Target, an MSP domain-containing protein from Thermoprotei: MGVPEISIERTRSGIRITNRSRDRVRIISVSLSYRYTVASTSSRSDQPYASRIGSEKSSLMRDLDPGSSIDIDFDLPEMLVSAEVVVERGKERHVVSRSFV

Starting nanobody binder, numbered sequentially along the chain: EVQLVESGGGVVQPGGSLRLSCAASGFTRSRLNMYWYRQAAGIERELIAAILRGGTAKYVDSVKGRFTISRDNSENTMYLQMNSLRAEDTGLYYCARQRFGVSNDWRADVSNVSWGQGTLVTVSS

Modelled complex:
């Protein structure tokens, strides 16, 4: 079997993961990458801010029936850059990724 | 970056009332699930109440009917109204805010919340 068809969509509060395959899958984990701003400490720059990339991962272990969705809330939804979802079908694990930029 | 500041703790007699507040500040304005936890001496921090992003309130059995969680109109401040206080309610009360988690789960994954510093509630005669 190929990679199960899983869609990852940005929402107002985070992301939505939909199982578009015909098989029940298990969502093992979700990793969210996001941009954030810190104060700049450059010795030559008057720039007050610098942009950095952060990452947060959560182990879910949630079953997702065909056609079903799960919503993942995140504190900084407008700053999301990408998502990586690890899914399992049977004994096989697959990584599904989406860039939002 | 989200800061949580609890207030309203103090000393109160059994049967009394207190209202705790949790002010949130930081870069984000999103309204994720928010929680109250408490910690008695020598015991793990326990979840006692949640207010979900849709406004639904949830409580553990030990406080149901006595405590009320709410949010103000600005939605940057959460409250815990504690009535009919008992000695066993003594402890540090922590505000927590969901950073990352499944939308329909009312229980927090403690690894994915932001914590306040706590406010002390003492119930003694």
């Amino acid at each position: 079997m190929g990679v199960p068809e899983i869609s990852i969509e940005r929402t107002r509060s985070g992301i939505r993961i939909t199982n578009r395959s015909r098989d029940r899958v298990r969502i093992i984990s979700v990793s969210l990458s996001y941009r954030y701003t810190v104060a700049s400490t450059s010795s030559r720059s008057d720039q007050p801010y610098a942009s950095r990339i952060g990452s947060e991962k959560s182990s879910l272990m949630r079953d997702l029936d065909p056609g079903s969705s799960i919503d993942i809330d995140f504190d900084l939804p407008e700053m999301l850059v990408s998502a990586e979802v690890v899914v399992e079908r049977g004994k096989e694990r697959h990584v599904v990724s989406r860039s939002f930029v | 970056e989200v800061q949580l500041v609890e207030s309203g703790g103090g000393v109160v007699q059994p049967g009394g009332s207190l209202r705790l507040s949790c002010a949130a500040s930081g870069f984000t304005r999103s309204r994720l699930n928010m929680y109250w936890y408490r910690q008695a001496a020598g015991i793990e921090r326990e979840l006692i109440a949640a207010i979900l992003r849709g406004g639904t309130a949830k409580y553990v059995d030990s406080v149901k009917g006595r405590f009320t969680i709410s949010r103000d109109n600005s939605e940057n401040t959460m409250y815990l109204q504690m009535n009919s206080l008992r000695a066993e309610d003594t402890g540090l009360y922590y505000c927590a805010r969901q950073r990352f988690g499944v939308s329909n789960d009312w229980r927090a994954d403690v690894s994915n919340v932001s914590w306040g510093q706590g406010t002390l509630v003492t119930v003694s005669s």

All structures and binding effects described here are computed predictions, not measurements.

The first step alters the binder by Val102→Thr in CDR3, and its predicted grip on the target loosens sharply. Valine rests against target Leu60 and Ile70, whereas the threonine variant has no reliable placement. The two side chains are similar in shape, so the likely cost is a hydroxyl facing a nonpolar patch.

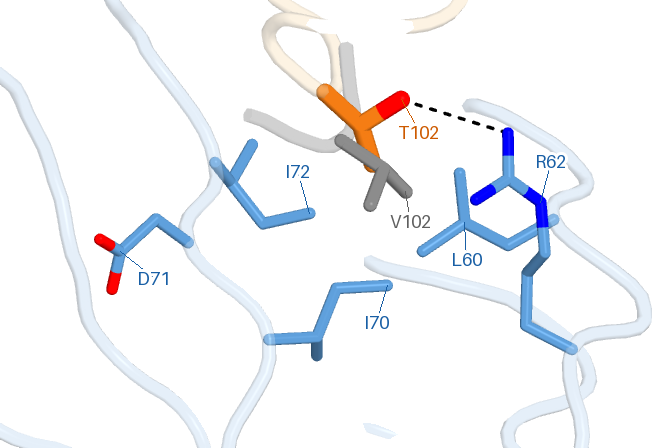
Val102→Thr, with the old side chain gray, the new one orange, and target residues, including Leu60 and Ile70, blue. Throughout, dashed lines are the polar contacts of just the one model drawn; a bond that most other predictions lack is treated as absent in the text.

Predicted affinity for the CDR3 double variant Phe100→His and Gly101→Tyr goes far down. Phe100 lies against target Val30, Leu32, Glu56, Lys57, Ser58, Ile72 and Phe74, while Gly101 makes a backbone hydrogen bond with the backbone of target Asp73. The variant finds no dependable binding position, and this step cannot apportion the loss between its mutations.

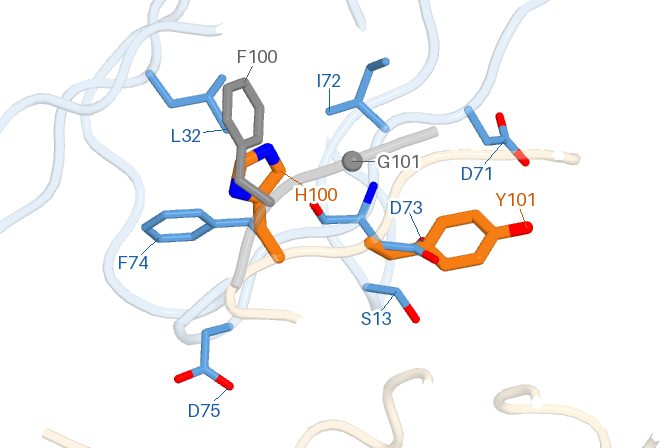
Phe100→His and Gly101→Tyr, overlaid on the earlier pose, near target Leu32, Ile72, Asp73 and Phe74.

The Gly101→Asp variant, modelled in complex with the target, is seemingly a much weaker binder. No credible complex remains to show the backbone pairing with target Asp73. Aspartate adds bulk and negative charge beside that acidic residue, so crowding and repulsion are both plausible causes.

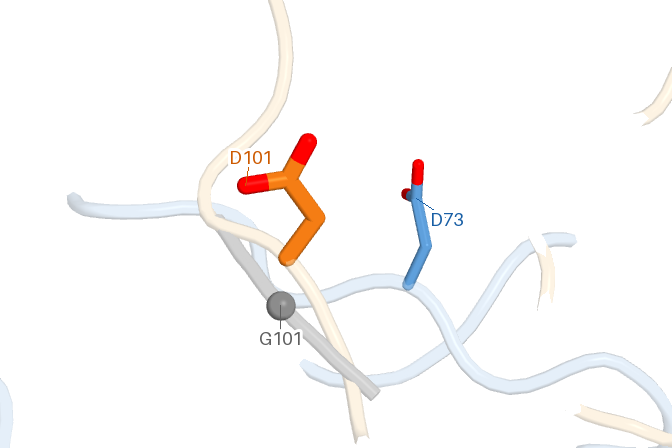
Gly101→Asp beside target Asp73.

Assuming the binder acquires Phe100→His alone, the complex is expected to be far less stable. Its geometry becomes uncertain even with Gly101 intact. Histidine keeps a ring, but a smaller and more polar one, which probably suits target Val30, Leu32, Ile72 and Phe74 poorly.

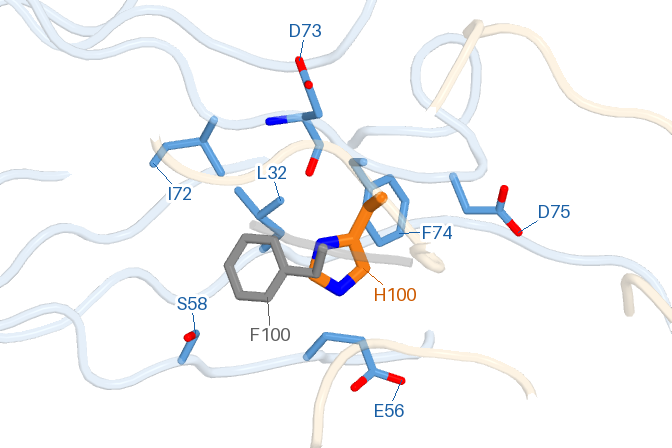
Phe100→His, overlaid on the earlier pose, near target Leu32, Glu56, Ile72 and Phe74.

With Asn112→Thr in CDR3, the modelled hold of the binder on the target tightens. Asparagine both touches target Ser58 and hydrogen-bonds to it; threonine keeps the contact without the bond. That does not explain the gain, though a branched side chain might steady the loop. This variant becomes the running best.

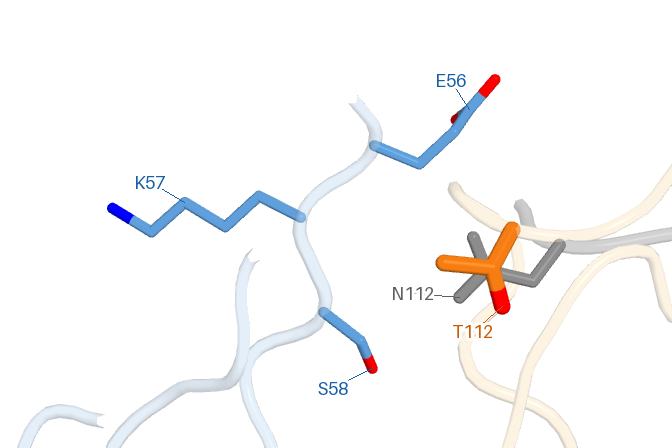
Asn112→Thr beside target Glu56, Lys57 and Ser58.

Per the model, Arg53→Lys in CDR2 probably leaves recognition of the target intact. Lysine preserves the salt bridge to target Asp73 and also leans against that residue, suggesting that either positive side chain can serve. The running best keeps Arg53 at this step.

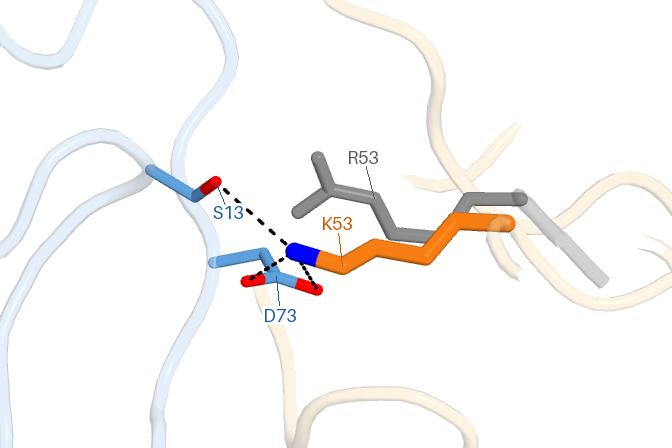
Arg53→Lys with target Ser13 and Asp73.

The binder is altered by Leu32→Arg in CDR1, and its computed grip is greatly loosened. The leucine sits against target Asp73, Phe74 and Asp75, but the arginine variant cannot be placed with any certainty. Despite the nearby acids, a long, charged side chain may be hard to accommodate here.

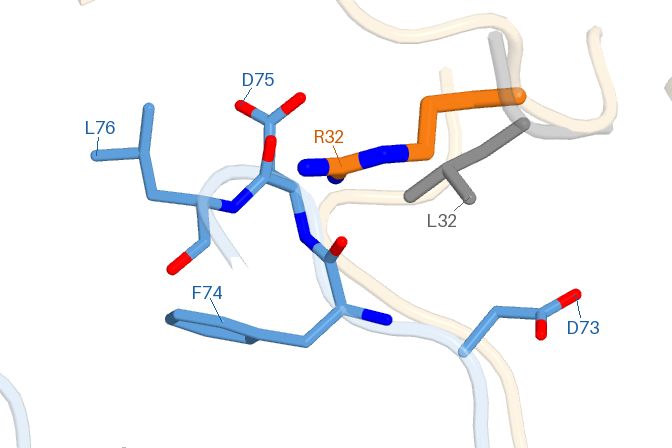
Binder Leu32→Arg, overlaid on the earlier pose, near target Asp73, Phe74, Asp75 and Leu76.

Predicted affinity for the Phe100→Asn variant drops steeply. The broad contact of the phenyl ring gives way to an ill-defined complex. As with histidine, a smaller polar group presumably cannot cover the nonpolar side chains on these target strands.

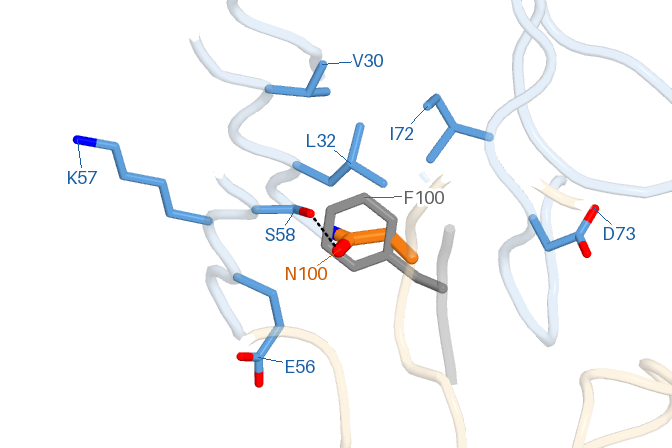
Phe100→Asn among target Val30, Leu32, Glu56, Ser58 and Ile72.

The variant combining Arg53→Lys with Ala108→Pro in CDR3, modelled with the target, is seemingly a stronger binder. Lys53 retains the salt bridge to target Asp73, rests against it and hydrogen-bonds to target Ser13. Position 108 makes no lasting target contact before or after. Since lysine alone makes little difference, the gain points to proline, perhaps stiffening the loop, by itself or together with Lys53. Both mutations join Thr112 in the running best.

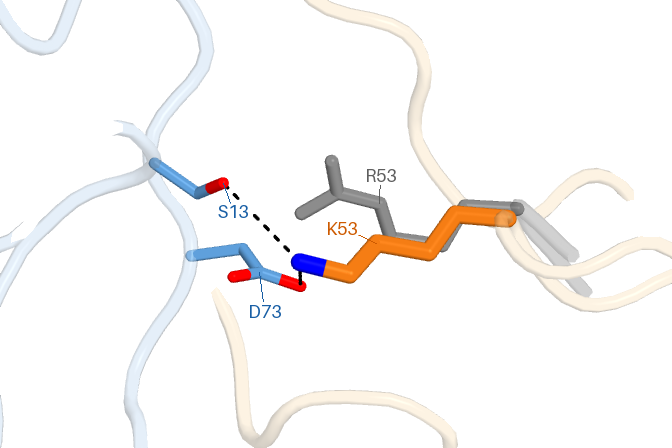
Arg53→Lys beside target Ser13 and Asp73.

Assuming the binder acquires Leu32→Arg and, in CDR3, Arg99→Glu, the complex is predicted to be much less stable. Binder Leu32 touches target Asp73 and Asp75, while Arg99 forms a salt bridge with target Glu56 and pairs backbones with Asp75. The variant has no trustworthy placement. Glu99 could repel target Glu56, but Leu32→Arg is already very damaging alone, so the effect of the charge reversal is unresolved.

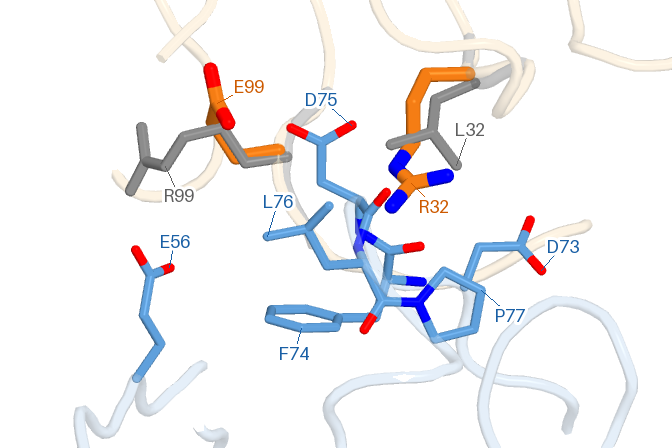
Binder Leu32→Arg and Arg99→Glu, overlaid on the earlier pose, near target Glu56, Asp73, Phe74 and Asp75.

With Thr112→Pro and Val113→Asp in CDR3, the predicted hold loosens greatly. Position 112 loses its contact with target Ser58, and 113 has no persistent contact in either form. Elsewhere, binder Arg31 replaces Ser30 in hydrogen bonding to target Asp75, and Arg99 gains contacts with target Tyr34 and Glu56. Lys53 loses its bond to target Ser13 and its packing against Asp73. The disturbance seems to spread, though neither mutation can be singled out.

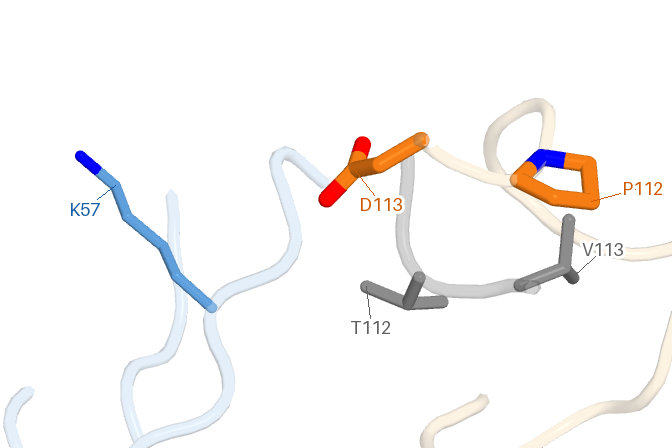
Thr112→Pro and Val113→Asp near target Lys57, with the old binder overlaid on the new pose.

Per the model, binder Leu32→Pro probably enhances recognition of the target. Proline gives up leucine's contacts with target Asp73 and Asp75, and binder Ser30 loses its hydrogen bond to the Asp75 backbone. These losses do not account for the improvement; a compact, rigid residue may favor a useful CDR1 shape. Pro32 is carried into the running best.

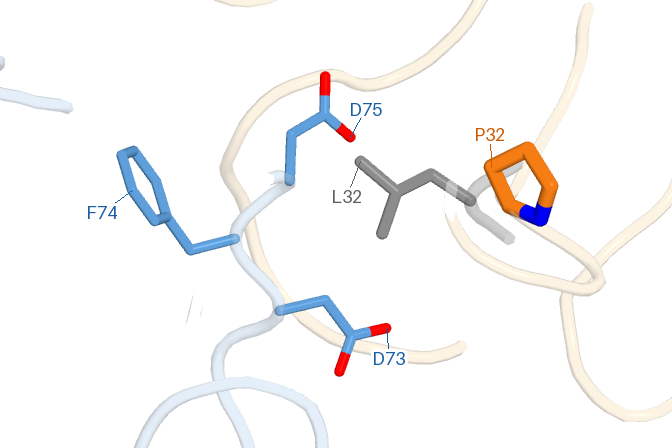
Binder Leu32→Pro beside target Asp73, Phe74 and Asp75.

The next step alters the binder by Gly101→Val, and its modelled grip becomes far looser. The backbone bond to target Asp73 survives, but the binder shifts. Lys53 trades its salt bridge with target Asp73 for contacts with Phe74 and Asp75, and Arg97 in CDR3 switches its bridge from target Asp75 to Glu56. Taken with the aspartate result, this suggests little room for a side chain at 101.

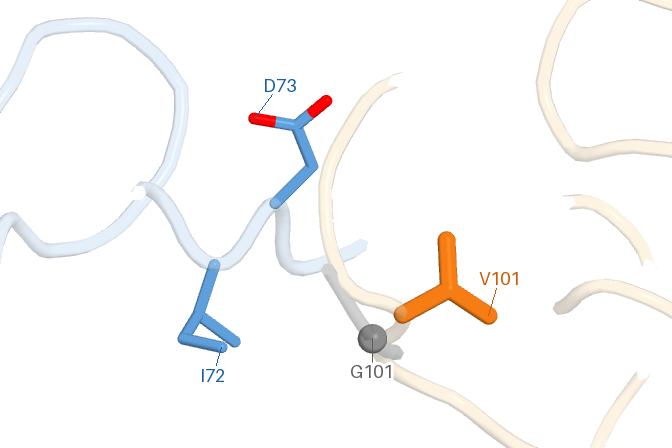
Gly101→Val beside target Ile72 and Asp73.

Predicted affinity for the Arg99→Asn variant falls a long way. Arginine's links to target Glu56 and the Asp75 backbone give way to a complex with no settled arrangement. Short, neutral asparagine cannot supply the salt bridge, which probably helps anchor CDR3.

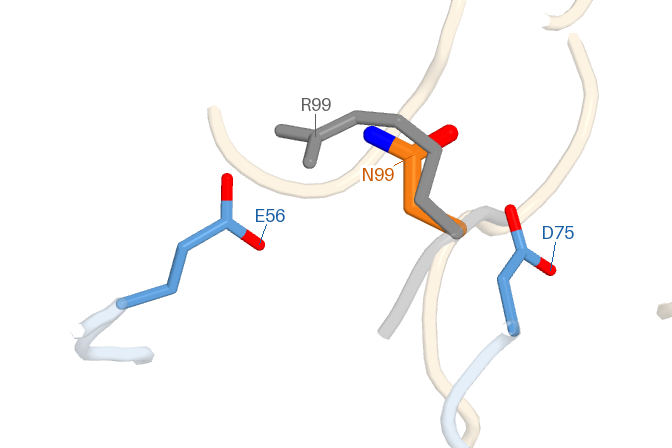
Arg99→Asn, overlaid on the earlier pose, with target Glu56 and Asp75.

The Arg99→Leu variant, modelled in complex with the target, is seemingly a weaker binder. Leucine only grazes target Asp73, Phe74 and Asp75, without arginine's salt bridge or backbone bond. The penalty is milder than for asparagine, but again suggests a preference for a long, positive side chain.

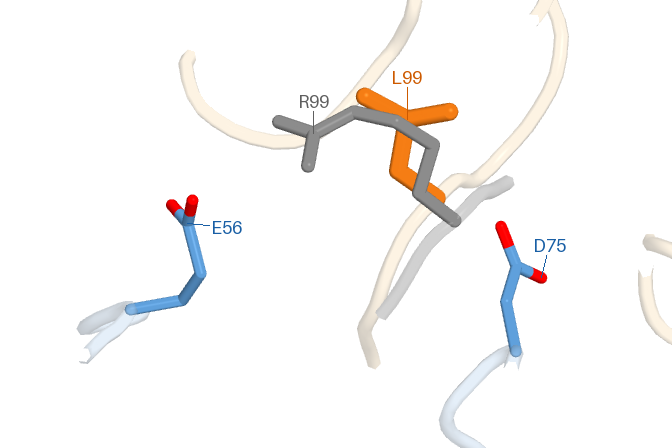
Arg99→Leu with target Glu56 and Asp75.

Assuming the binder acquires Asp109→Gln in CDR3, the complex is expected to be less stable. In the running best, Asp109 hydrogen-bonds to target Ser58 and the backbone of Ser59, and glutamine does the same. The contacts leave the decline unexplained, although aspartate's charge or shorter reach may matter.

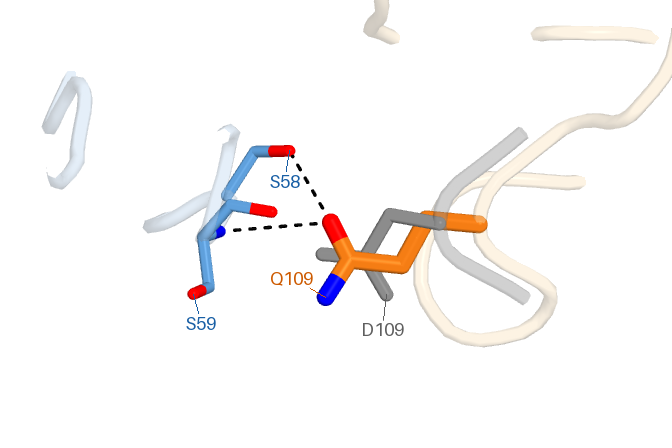
Asp109→Gln beside target Ser58 and Ser59.

With Arg29→Asn in CDR1 and Phe100→Trp, the computed hold is essentially unchanged. Arg29 has a salt bridge to target Asp75, whereas asparagine merely brushes Phe74 and Asp75. Tryptophan keeps phenylalanine's packing partners and adds a hydrogen bond to target Glu56, while Thr112 loses touch with target Ser58. A larger ring appears tolerated, but the mutations could be offsetting each other. Neither is carried forward.

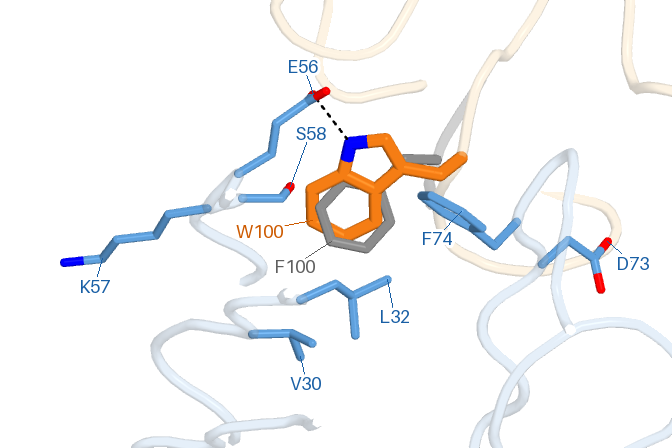
Phe100→Trp among target Val30, Leu32, Glu56, Ser58 and Phe74.

Per the model, Val102→His probably impairs recognition of the target severely. Histidine still meets target Ile70, but exchanges Leu60 for Arg62 and hydrogen-bonds to the Asp71 backbone, while binder Ser103 stops packing against Asp71. As with threonine, a polar group seems a poor substitute for valine's nonpolar fit, even with an added bond.

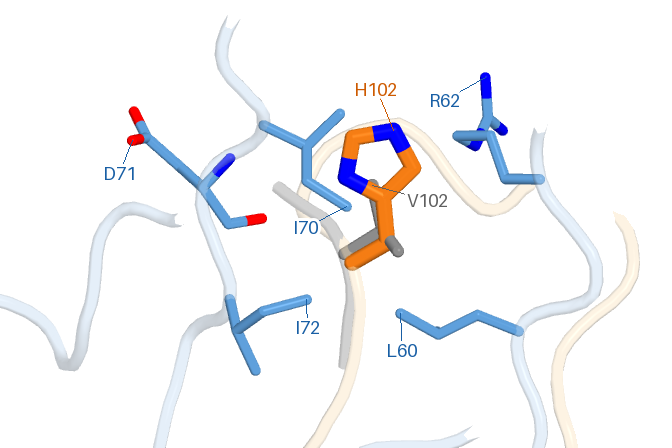
Val102→His among target Leu60, Arg62, Ile70 and Asp71.

The binder is altered by Phe100→Tyr, and its predicted grip loosens. Tyrosine hydrogen-bonds to target Glu56 and the Lys57 backbone but loses contact with target Val30, Leu32 and Ile72. Binder Asp109 also loses its bond to target Ser58. The hydroxyl apparently draws the ring away from the nonpolar surface.

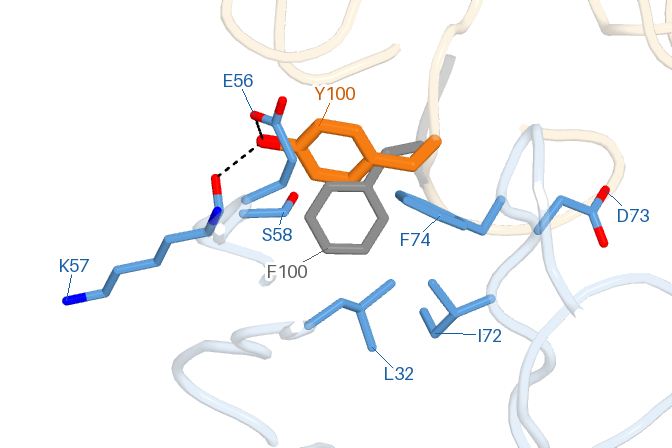
Phe100→Tyr among target Leu32, Glu56, Lys57, Ile72 and Phe74.

The best design overall carries Leu32→Pro, Arg53→Lys, Ala108→Pro and Asn112→Thr, and is predicted to bind far better than the start, with a confidently modelled interface: EVQLVESGGGVVQPGGSLRLSCAASGFTRSRPNMYWYRQAAGIERELIAAILKGGTAKYVDSVKGRFTISRDNSENTMYLQMNSLRAEDTGLYYCARQRFGVSNDWRPDVSTVSWGQGTLVTVSS

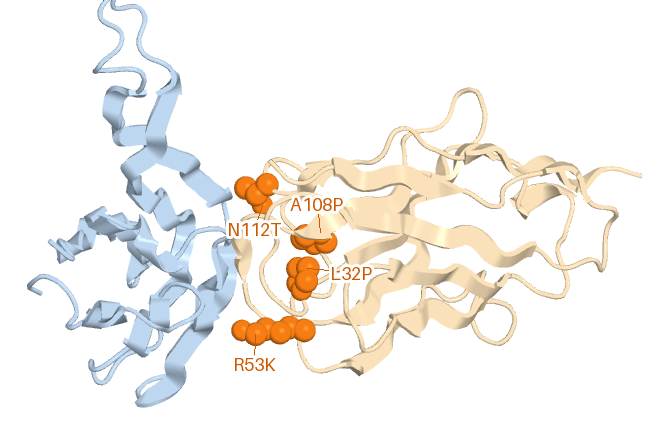
The whole final complex, with the target pale blue, the binder pale orange, and side chains that differ from the start as orange spheres.

For this target, the predictions favor a CDR3 whose positions 99, 101 and 103 pair backbones with target Asp75, Asp73 and Asp71. Position 100 needs a large, mostly nonpolar ring against target Val30, Leu32, Ile72 and Phe74: phenylalanine, or possibly tryptophan. Glycine is preferred at 101, and valine at 102 against target Leu60 and Ile70.

Around this core, the favored design meets target acids with positive side chains: Arg99 at Glu56, Lys53 at Asp73, and Arg29 and Arg97 at Asp75. Binder Asp105 pairs with target Arg62, while Asp109 and Thr112 engage target Ser58. Prolines at binder positions 32 and 108 are favored without steady target contact, possibly by shaping the loops.

The predictions argue against small polar residues or tyrosine at 100, added bulk at 101, polarity at 102, loss of the positive charge at 99, arginine at 32, glutamine at 109, and Pro112 combined with Asp113. In these models, an extra hydrogen bond does not repay lost nonpolar packing.